# Single substitutions in a minibinder against an AIG2-like domain protein

The target was the gamma-glutamylcyclotransferase AIG2-like domain-containing protein from unclassified candidate division NC10.

Target sequence: MLYFAYGSNMHPGNMRKRCPGCTFVAAARLREYRLAFTRAWASWGGGGVADIQPAPESIVEGVVWEITAAHRDALDVYEEYPNAYTRKDMVVETFDGRSLTAFAYIARPAGNHRPLRRYLRQIIEGAKAHGLSPGYIAFLEAVPTEA

Starting minibinder sequence: MSKFMRRIMENDNLSEEELVELAKELARELGLTEEEFKIEMQRVRLVYKAQGNKEMHEKLGRVAKRVVMEYYGVPEEDVNFFPN

This is the structural model for those sequences.
């Protein structure tokens, strides 16, 4: 099944550990959504965690992975599914213009927060590792953080 | 309910230090990888969260971090329980 990651699960090191044997499929864009940080993750030092919200004329860039049902079940534990995050099927466009349907995790929003610096660093490293656009990487680098 | 979960939950009156040692013992006994250990501990923590037991949920988070650092040898800056 296809999984669209836009947060720390863009990081290949995270996915290698959490979903052993998963396959990178493509870098892709989700139109009409914006990146946000809508929940605080207090148990692990606090800070906002990645979410996507509908927003006209906006774009989220991310990574499409091919994963198994066992991989999805493991990810659900990290996401505290269904209570913290839910799953939604999204139509994403690869950088060469192909449409893919992939599920994404979407938070149950609980305000607006700032990510921890080391959490955002994982997002930025994942974006760079998979060749997300320079403009999107510059956007990520400008996100305000907590210590 | 896994053996890991049952053993931790039956001993939830232990101090944080004692829970760290119990969790290391279970990780060794069951041959858990770092990722298997993290999944097992998170499942226990979610049970306490669902019961409204915030104190135990947070304590077991600190226990999990210490086991990953001390038993699995992961540097603190590399400890990763982050979602999404």
């Amino acid at each position: 099944m296809l999984y669209f990651a836009y947060g720390s699960n863009m990081h290949p090191g995270n996915m290698r550990k959490r979903c052993p044997g998963c396959t990178f499929v493509a870098a892709a864009r989700l139109r009409e959504y914006r990146l946000a940080f809508t929940r605080a993750w207090a148990s692990w030092g606090g800070g906002g965690v990645a979410d996507i919200q509908p927003a006209p004329e906006s774009i989220v860039e991310g990574v499409v992975w091919e994963i198994t049902a066992a991989h999805r079940d493991a990810l659900d534990v990290y996401e505290e599914y269904p209570n913290a995050y839910t799953r939604k099927d999204m139509v994403v466009e690869t950088f060469d213009g192909r449409s893919l349907t992939a599920f994404a995790y979407i938070a149950r929003p609980a305000g607006n927060h700032r990510p921890l610096r080391r959490y955002l660093r994982q997002i930025i490293e994942g974006a760079k590792a998979h060749g997300l656009s320079p403009g999107y990487i510059a956007f990520l680098e400008a996100v305000p953080t907590e210590a | 309910m896994s053996k890991f979960m049952r053993r931790i939950m039956e001993n939830d009156n232990l101090s944080e230090e004692e829970l760290v040692e119990l969790a290391k013992e279970l990780a060794r006994e069951l041959g858990l990888t770092e990722e298997e250990f993290k999944i097992e501990m998170q499942r226990v923590r979610l049970v306490y969260k669902a019961q409204g037991n915030k104190e135990m949920h947070e304590k077991l988070g600190r226990v999990a971090k210490r086991v990953v650092m001390e038993y699995y040898g992961v540097p603190e800056e590399d400890v990763n329980f982050f979602p999404n």

All structures and effects on binding reported here came from computation, not from experiment.

## 1. Mutant N84Y

The computed verdict on N84Y was reduced binding relative to the starting design. Asn84, the binder's C-terminal residue, had lain against target Tyr6 and Tyr85 and formed side-chain or backbone hydrogen bonds with Tyr6, Ser8, Ala50, Glu79 and Tyr119. The mutant could not be placed reliably, suggesting that tyrosine was too bulky for this polar site.

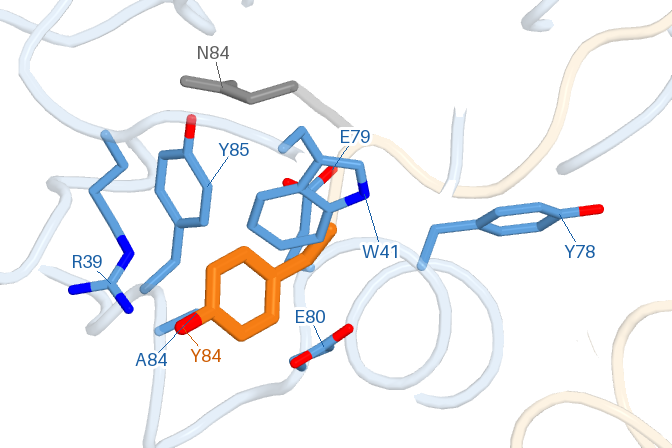
N84Y laid onto the earlier design's pose near target Trp41, Glu79 and Tyr85, with the old side chain gray, the new one orange and target residues blue. Throughout, dashed lines are the polar contacts of just the one model drawn; the text counts only contacts that most of the models share.

## 2. Mutant N80D

The N80D mutant was predicted to bind about as well as the running best, still the starting design, and was not retained. In the binder's C-terminal loop, Asn80 had hydrogen-bonded to target Asn14 and Arg18. Aspartate instead formed a salt bridge with Arg18 and a hydrogen bond to Gln122, apparently an even exchange.

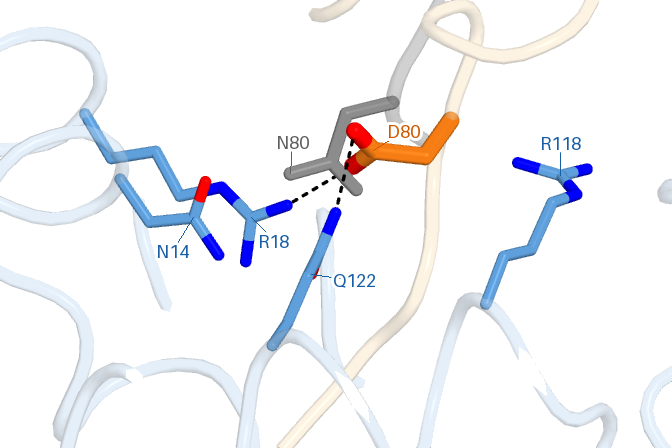
N80D beside target Asn14, Arg18, Arg118 and Gln122.

## 3. Mutant K49L

Checked in silico, K49L looked like a large upgrade and became the running best. Lys49, in binder helix 3, had formed a salt bridge with target Glu80, whereas leucine rested against both Glu80 and Asn83. Binder Ile39 and Leu46 gained contacts with target Tyr78 and Val77, respectively, and binder His57 gained a hydrogen bond to Glu80. Leucine may have seated the helix better, outweighing the lost charge pair.

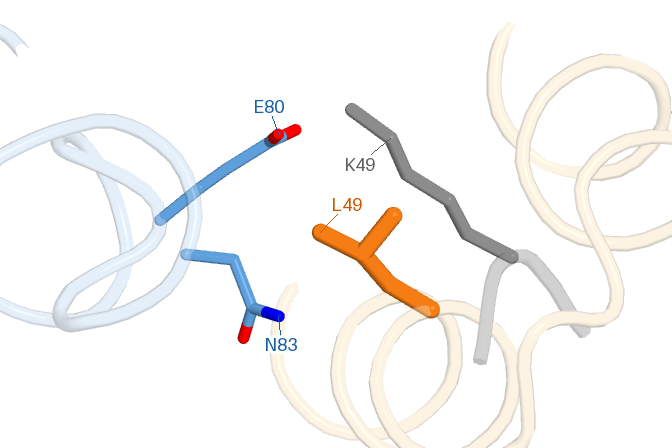
K49L beside target Glu80 and Asn83.

## 4. Mutant F82P

The predicted effect of F82P, relative to the running best, was to reduce binding sharply. In the binder's terminal loop, Phe82 had leaned on target Leu116 and Tyr119. Proline kept Tyr119 and met Ser8, Arg18, Trp44 and Gln122, but lost Leu116, while binder helix 3 lost contacts with target Ala74, Val77 and Tyr78. Removing the aromatic ring and constraining the backbone may have shifted the binder as a whole.

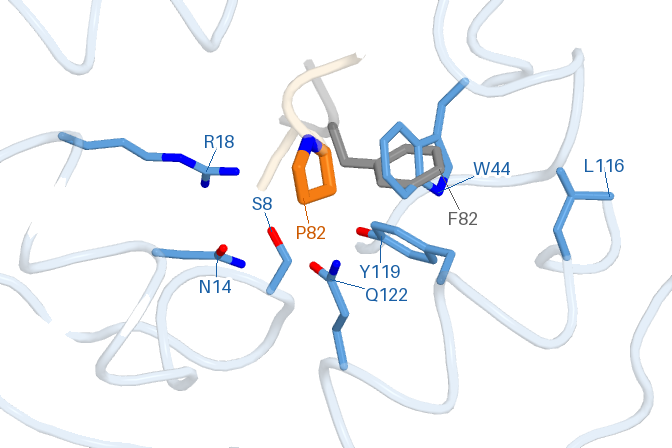
F82P among target Ser8, Arg18, Trp44, Leu116 and Tyr119.

## 5. Mutant F82W

For F82W, the modelled verdict was improved binding, and the substitution was carried forward with K49L. Tryptophan preserved phenylalanine's backbone hydrogen bond to target Arg18 and its contacts with Leu116 and Tyr119, while also reaching Trp44 and Arg118. The larger ring probably covered this partly hydrophobic surface more fully.

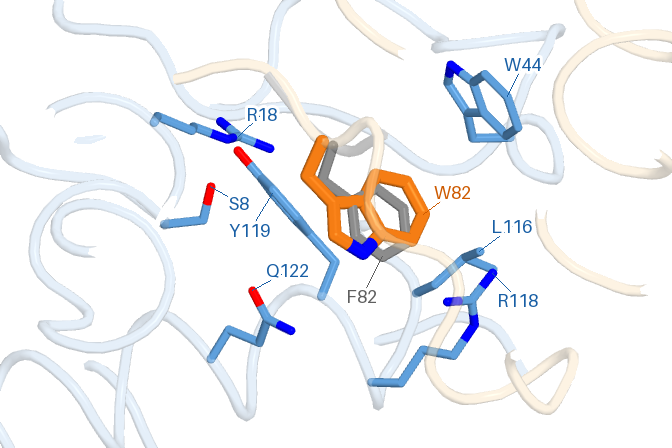
F82W among target Arg18, Trp44, Leu116, Arg118 and Tyr119.

## 6. Mutant W82D

The W82D mutant was expected to bind less avidly than the running best. Aspartate formed a salt bridge with target Arg118 and a hydrogen bond to Gln122, but gave up tryptophan's contacts with Trp44 and Leu116. Binder Asn80 also lost its hydrogen bond to target Gln122. The new polar interactions apparently could not replace the burial of a large ring.

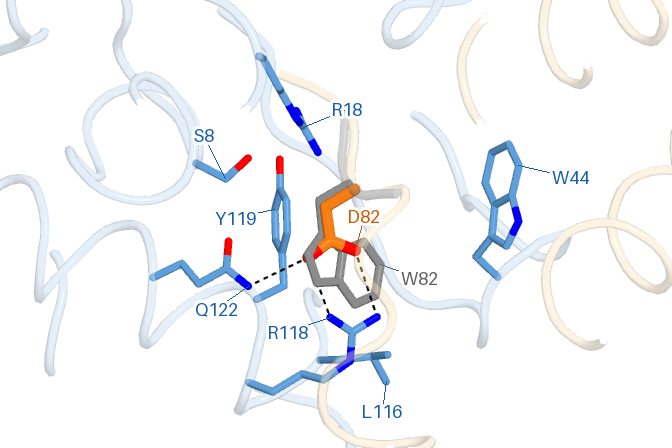
W82D near target Trp44, Leu116, Arg118 and Gln122.

## 7. Mutant L49P

Assessed computationally, L49P appeared to be a downgrade. Leucine's contacts with target Glu80 and Asn83 disappeared, proline made no lasting ones, and binder Leu46 parted from target Val77. Proline lacks a backbone amide hydrogen and may also have distorted helix 3.

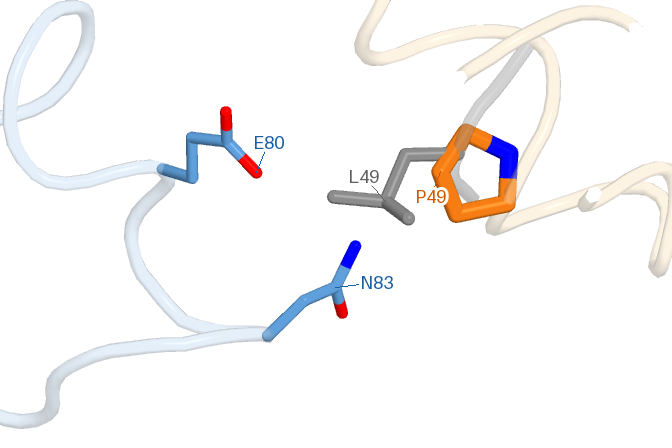
L49P shown with target Glu80 and Asn83.

## 8. Mutant P83F

What P83F did to predicted binding was to weaken it greatly. Binder Pro83 had nestled among target Trp41, Val49, Glu79 and Tyr85, with its backbone hydrogen-bonded to Ser8. No dependable bound arrangement emerged with phenylalanine, consistent with a pocket suited to proline's compact ring.

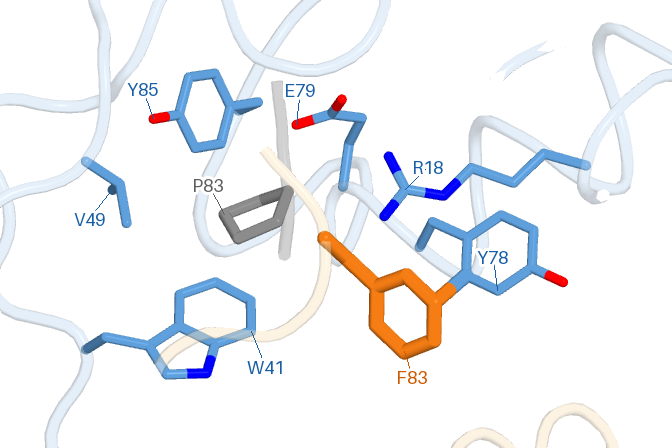
P83F with target Trp41, Val49, Glu79 and Tyr85.

## 9. Mutant Q42G

The computed verdict on Q42G was greatly improved binding, and it joined K49L and F82W in the running best. Gln42, in binder helix 3, had pressed against target Val77. Glycine only grazed that residue, and binder Arg43 also drew away from it. These losses did not explain the gain, although removing the side chain may have relieved crowding between the binder and target helices.

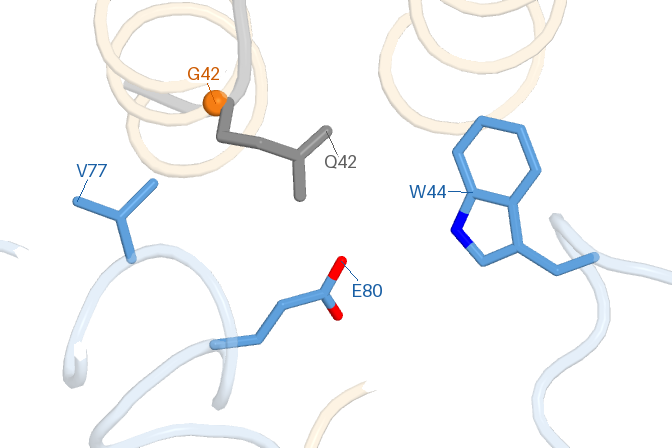
Q42G near target Trp44, Val77 and Glu80.

## 10. Mutant I39W

The I39W mutant was predicted to bind less tightly than the running best. Ile39, in binder helix 3, had fitted against target Ala74, Val77 and Tyr78. Tryptophan exchanged Tyr78 for Asp73, while binder Lys38 gained a hydrogen bond to target Tyr78. The smaller, branched side chain seemed the better match for this nonpolar patch.

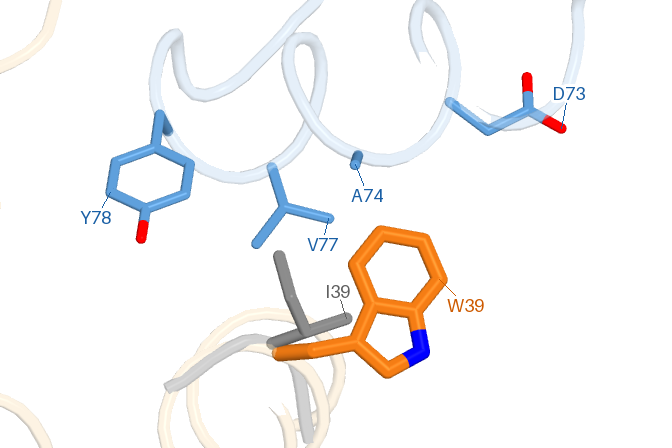
I39W beside target Asp73, Ala74, Val77 and Tyr78.

## 11. Mutant R43G

In silico, R43G looked like a step down from the running best. Arginine and glycine both made only marginal contact with target Val77, so the interface offered no explanation. A second glycine directly after Gly42 may have destabilized binder helix 3.

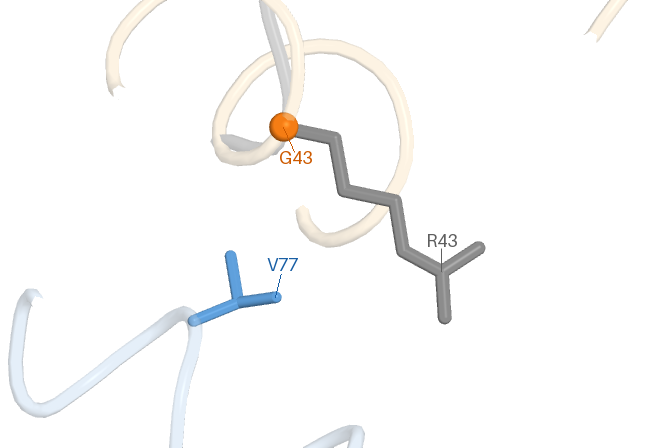
R43G near target Val77.

## 12. Mutant K3E

K3E did essentially nothing to computed binding and was not kept. Neither lysine nor glutamate at this site in binder helix 1 engaged the target consistently, which probably made the charge reversal unimportant. Elsewhere, binder Glu35 gained a contact with target Tyr78, and binder Trp82 lost one with target Leu116.

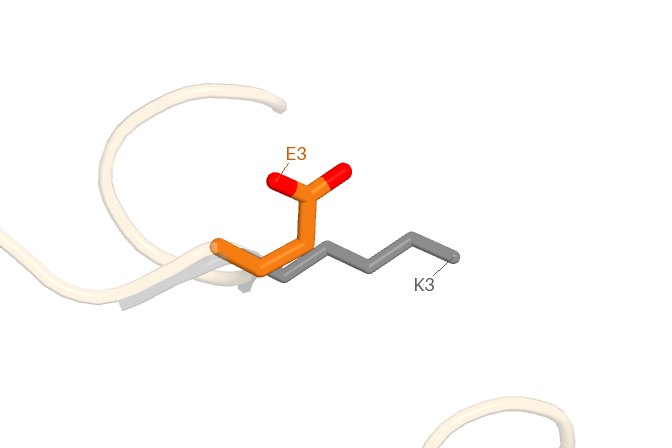
K3E, with no target residue close enough to be drawn.

## 13. Mutant F81E

The predicted verdict on F81E was much weaker binding. Phe81, in the binder's terminal loop, had rested on target Trp44, whereas glutamate merely brushed Trp44 and Arg18. Binder Trp82 also lost target Trp44, and binder Pro83 lost its hydrogen bond to target Ser8, suggesting that the phenyl ring had helped position the loop. New contacts from binder Ala64 and Glu77 did not compensate.

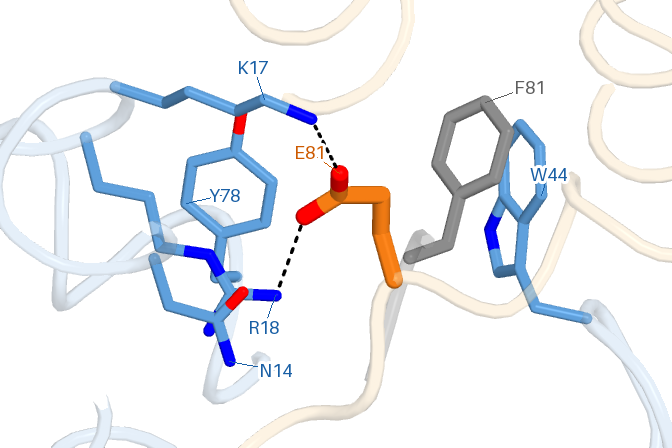
F81E near target Arg18, Trp44 and Tyr78.

## 14. Mutant P83M

The P83M mutant was expected to bind far less avidly than the running best. Methionine touched target Trp41 and Tyr78 but lost proline's contacts with Val49, Glu79 and Tyr85, and the backbone hydrogen bond moved from Ser8 to Tyr119. Binder Trp82 also separated from target Trp44. A flexible hydrophobic chain apparently could not reproduce proline's fit.

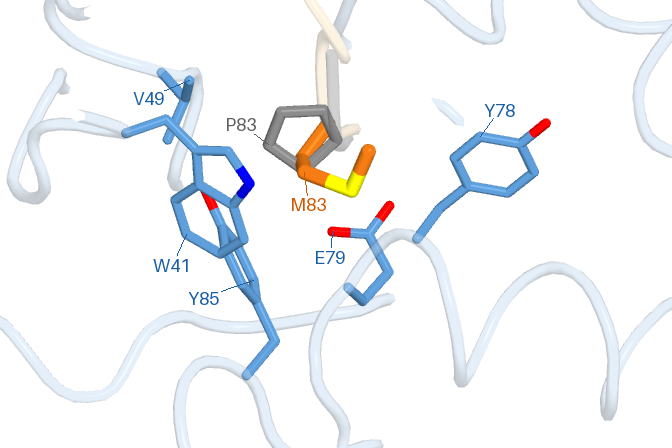
P83M among target Trp41, Val49, Tyr78, Glu79 and Tyr85.

## 15. Mutant G61S

Checked computationally, G61S appeared neutral and was not carried forward. Gly61, in binder helix 4, had scarcely reached target Trp44. Serine made fuller contact with that ring and binder Arg45 also reached it, but binder Lys65 and Trp82 lost it. These gains and losses may have cancelled.

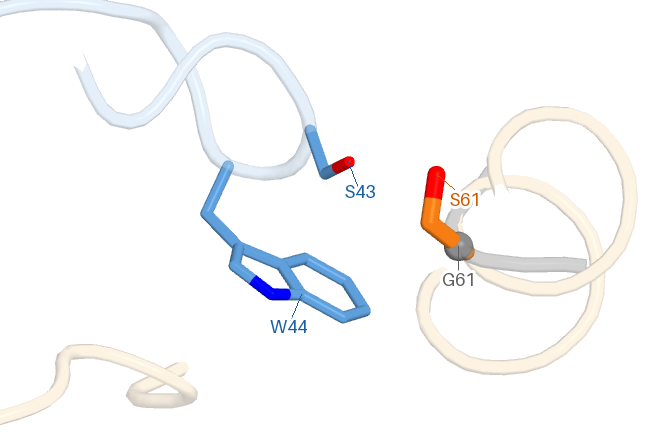
G61S beside target Ser43 and Trp44.

## 16. Mutant K65W

The modelled effect of K65W on binding was negligible, and the running best stood. Lysine and tryptophan at this position in binder helix 4 both lay against target Trp44, so the larger ring found no new partner. Elsewhere, binder Lys38 lost contact with target Tyr78.

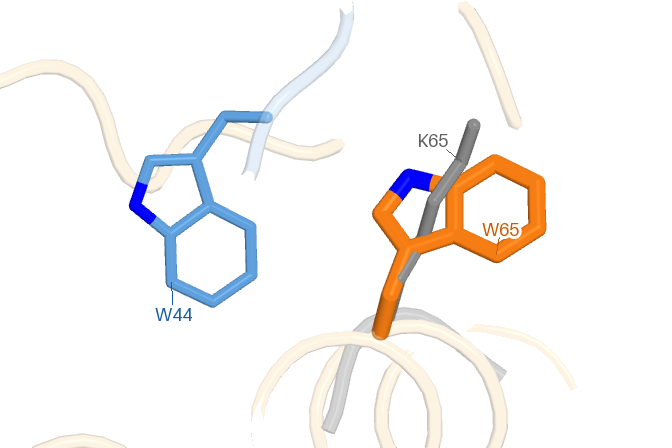
K65W beside target Trp44.

## 17. Mutant P83L

For P83L, the computed verdict was strongly reduced binding. Proline had occupied the pocket lined by target Trp41, Val49, Glu79 and Tyr85, but the leucine mutant's placement was uncertain. As with phenylalanine and methionine, hydrophobicity seemed unable to replace proline's shape and backbone constraint.

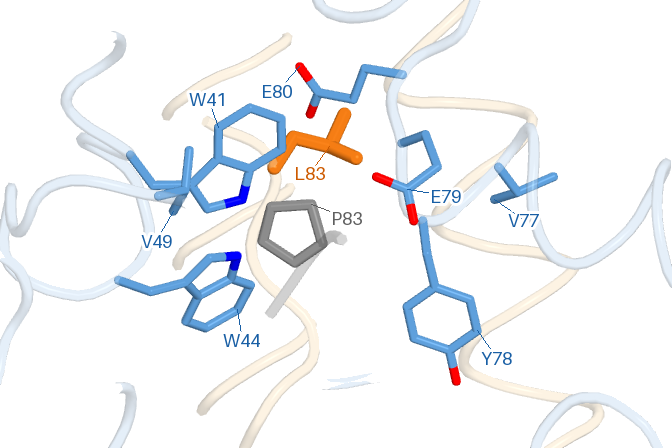
P83L laid onto the earlier design's pose near target Trp41, Val49, Tyr78 and Glu79.

## 18. Mutant F81V

The F81V mutant was predicted to bind much less avidly than the running best. Valine lost phenylalanine's contact with target Trp44 and only skimmed Arg18 and Trp41. Because both a charged and a small nonpolar replacement fared poorly, this position probably depended on the reach and flat face of an aromatic ring.

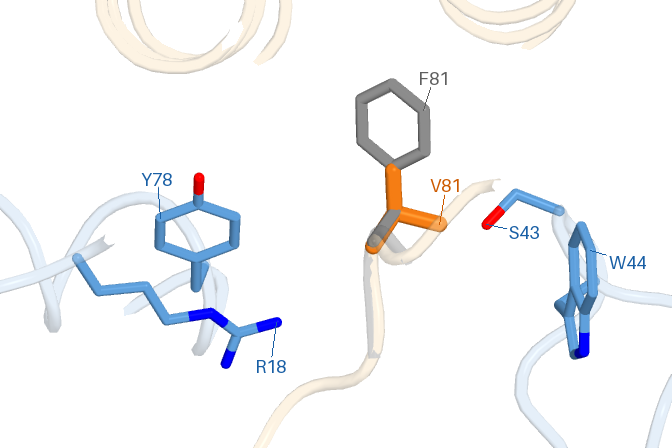
F81V near target Arg18, Ser43, Trp44 and Tyr78.

## Overall best design and the target's preferences

The best design combined Q42G, K49L and F82W. It had a confidently modelled interface and was predicted to bind far better than the starting design.

Final sequence: MSKFMRRIMENDNLSEEELVELAKELARELGLTEEEFKIEMGRVRLVYLAQGNKEMHEKLGRVAKRVVMEYYGVPEEDVNFWPN

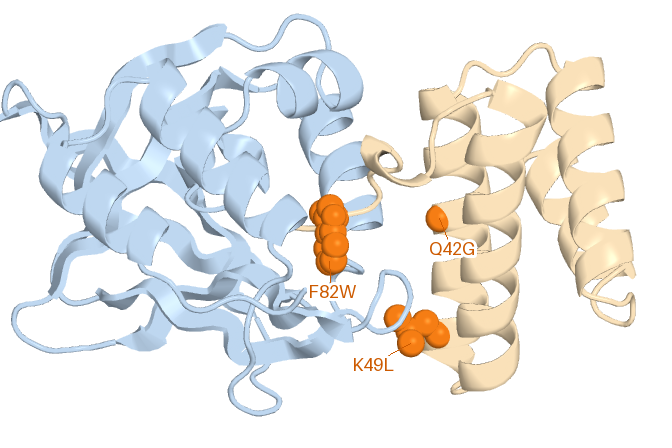
The final complex, with the target pale blue, the binder pale orange and the side chains that differ from the start as orange spheres.

The predictions favored a binder anchored by its C-terminal loop. That loop did best with an aromatic Phe81 against target Trp44, a large Trp82 reaching target Trp44, Leu116 and Tyr119, and a compact Pro83 among target Trp41, Val49, Glu79 and Tyr85. A small, polar Asn84 supplied a network of hydrogen bonds, while binder position 80 accepted asparagine or aspartate.

Along binder helix 3, the predictions favored medium-sized aliphatic side chains, with Ile39 against target Ala74, Val77 and Tyr78, and Leu49 against target Glu80 and Asn83. Between them, glycine was preferred to glutamine at binder position 42. The changes to avoid in the binder were nonaromatic residues at 81 or 82, replacement of Pro83, bulky rings at 39 or 84, proline at 49 and a second glycine at 43. The substitutions tried at 3, 61 and 65 made little difference to predicted binding.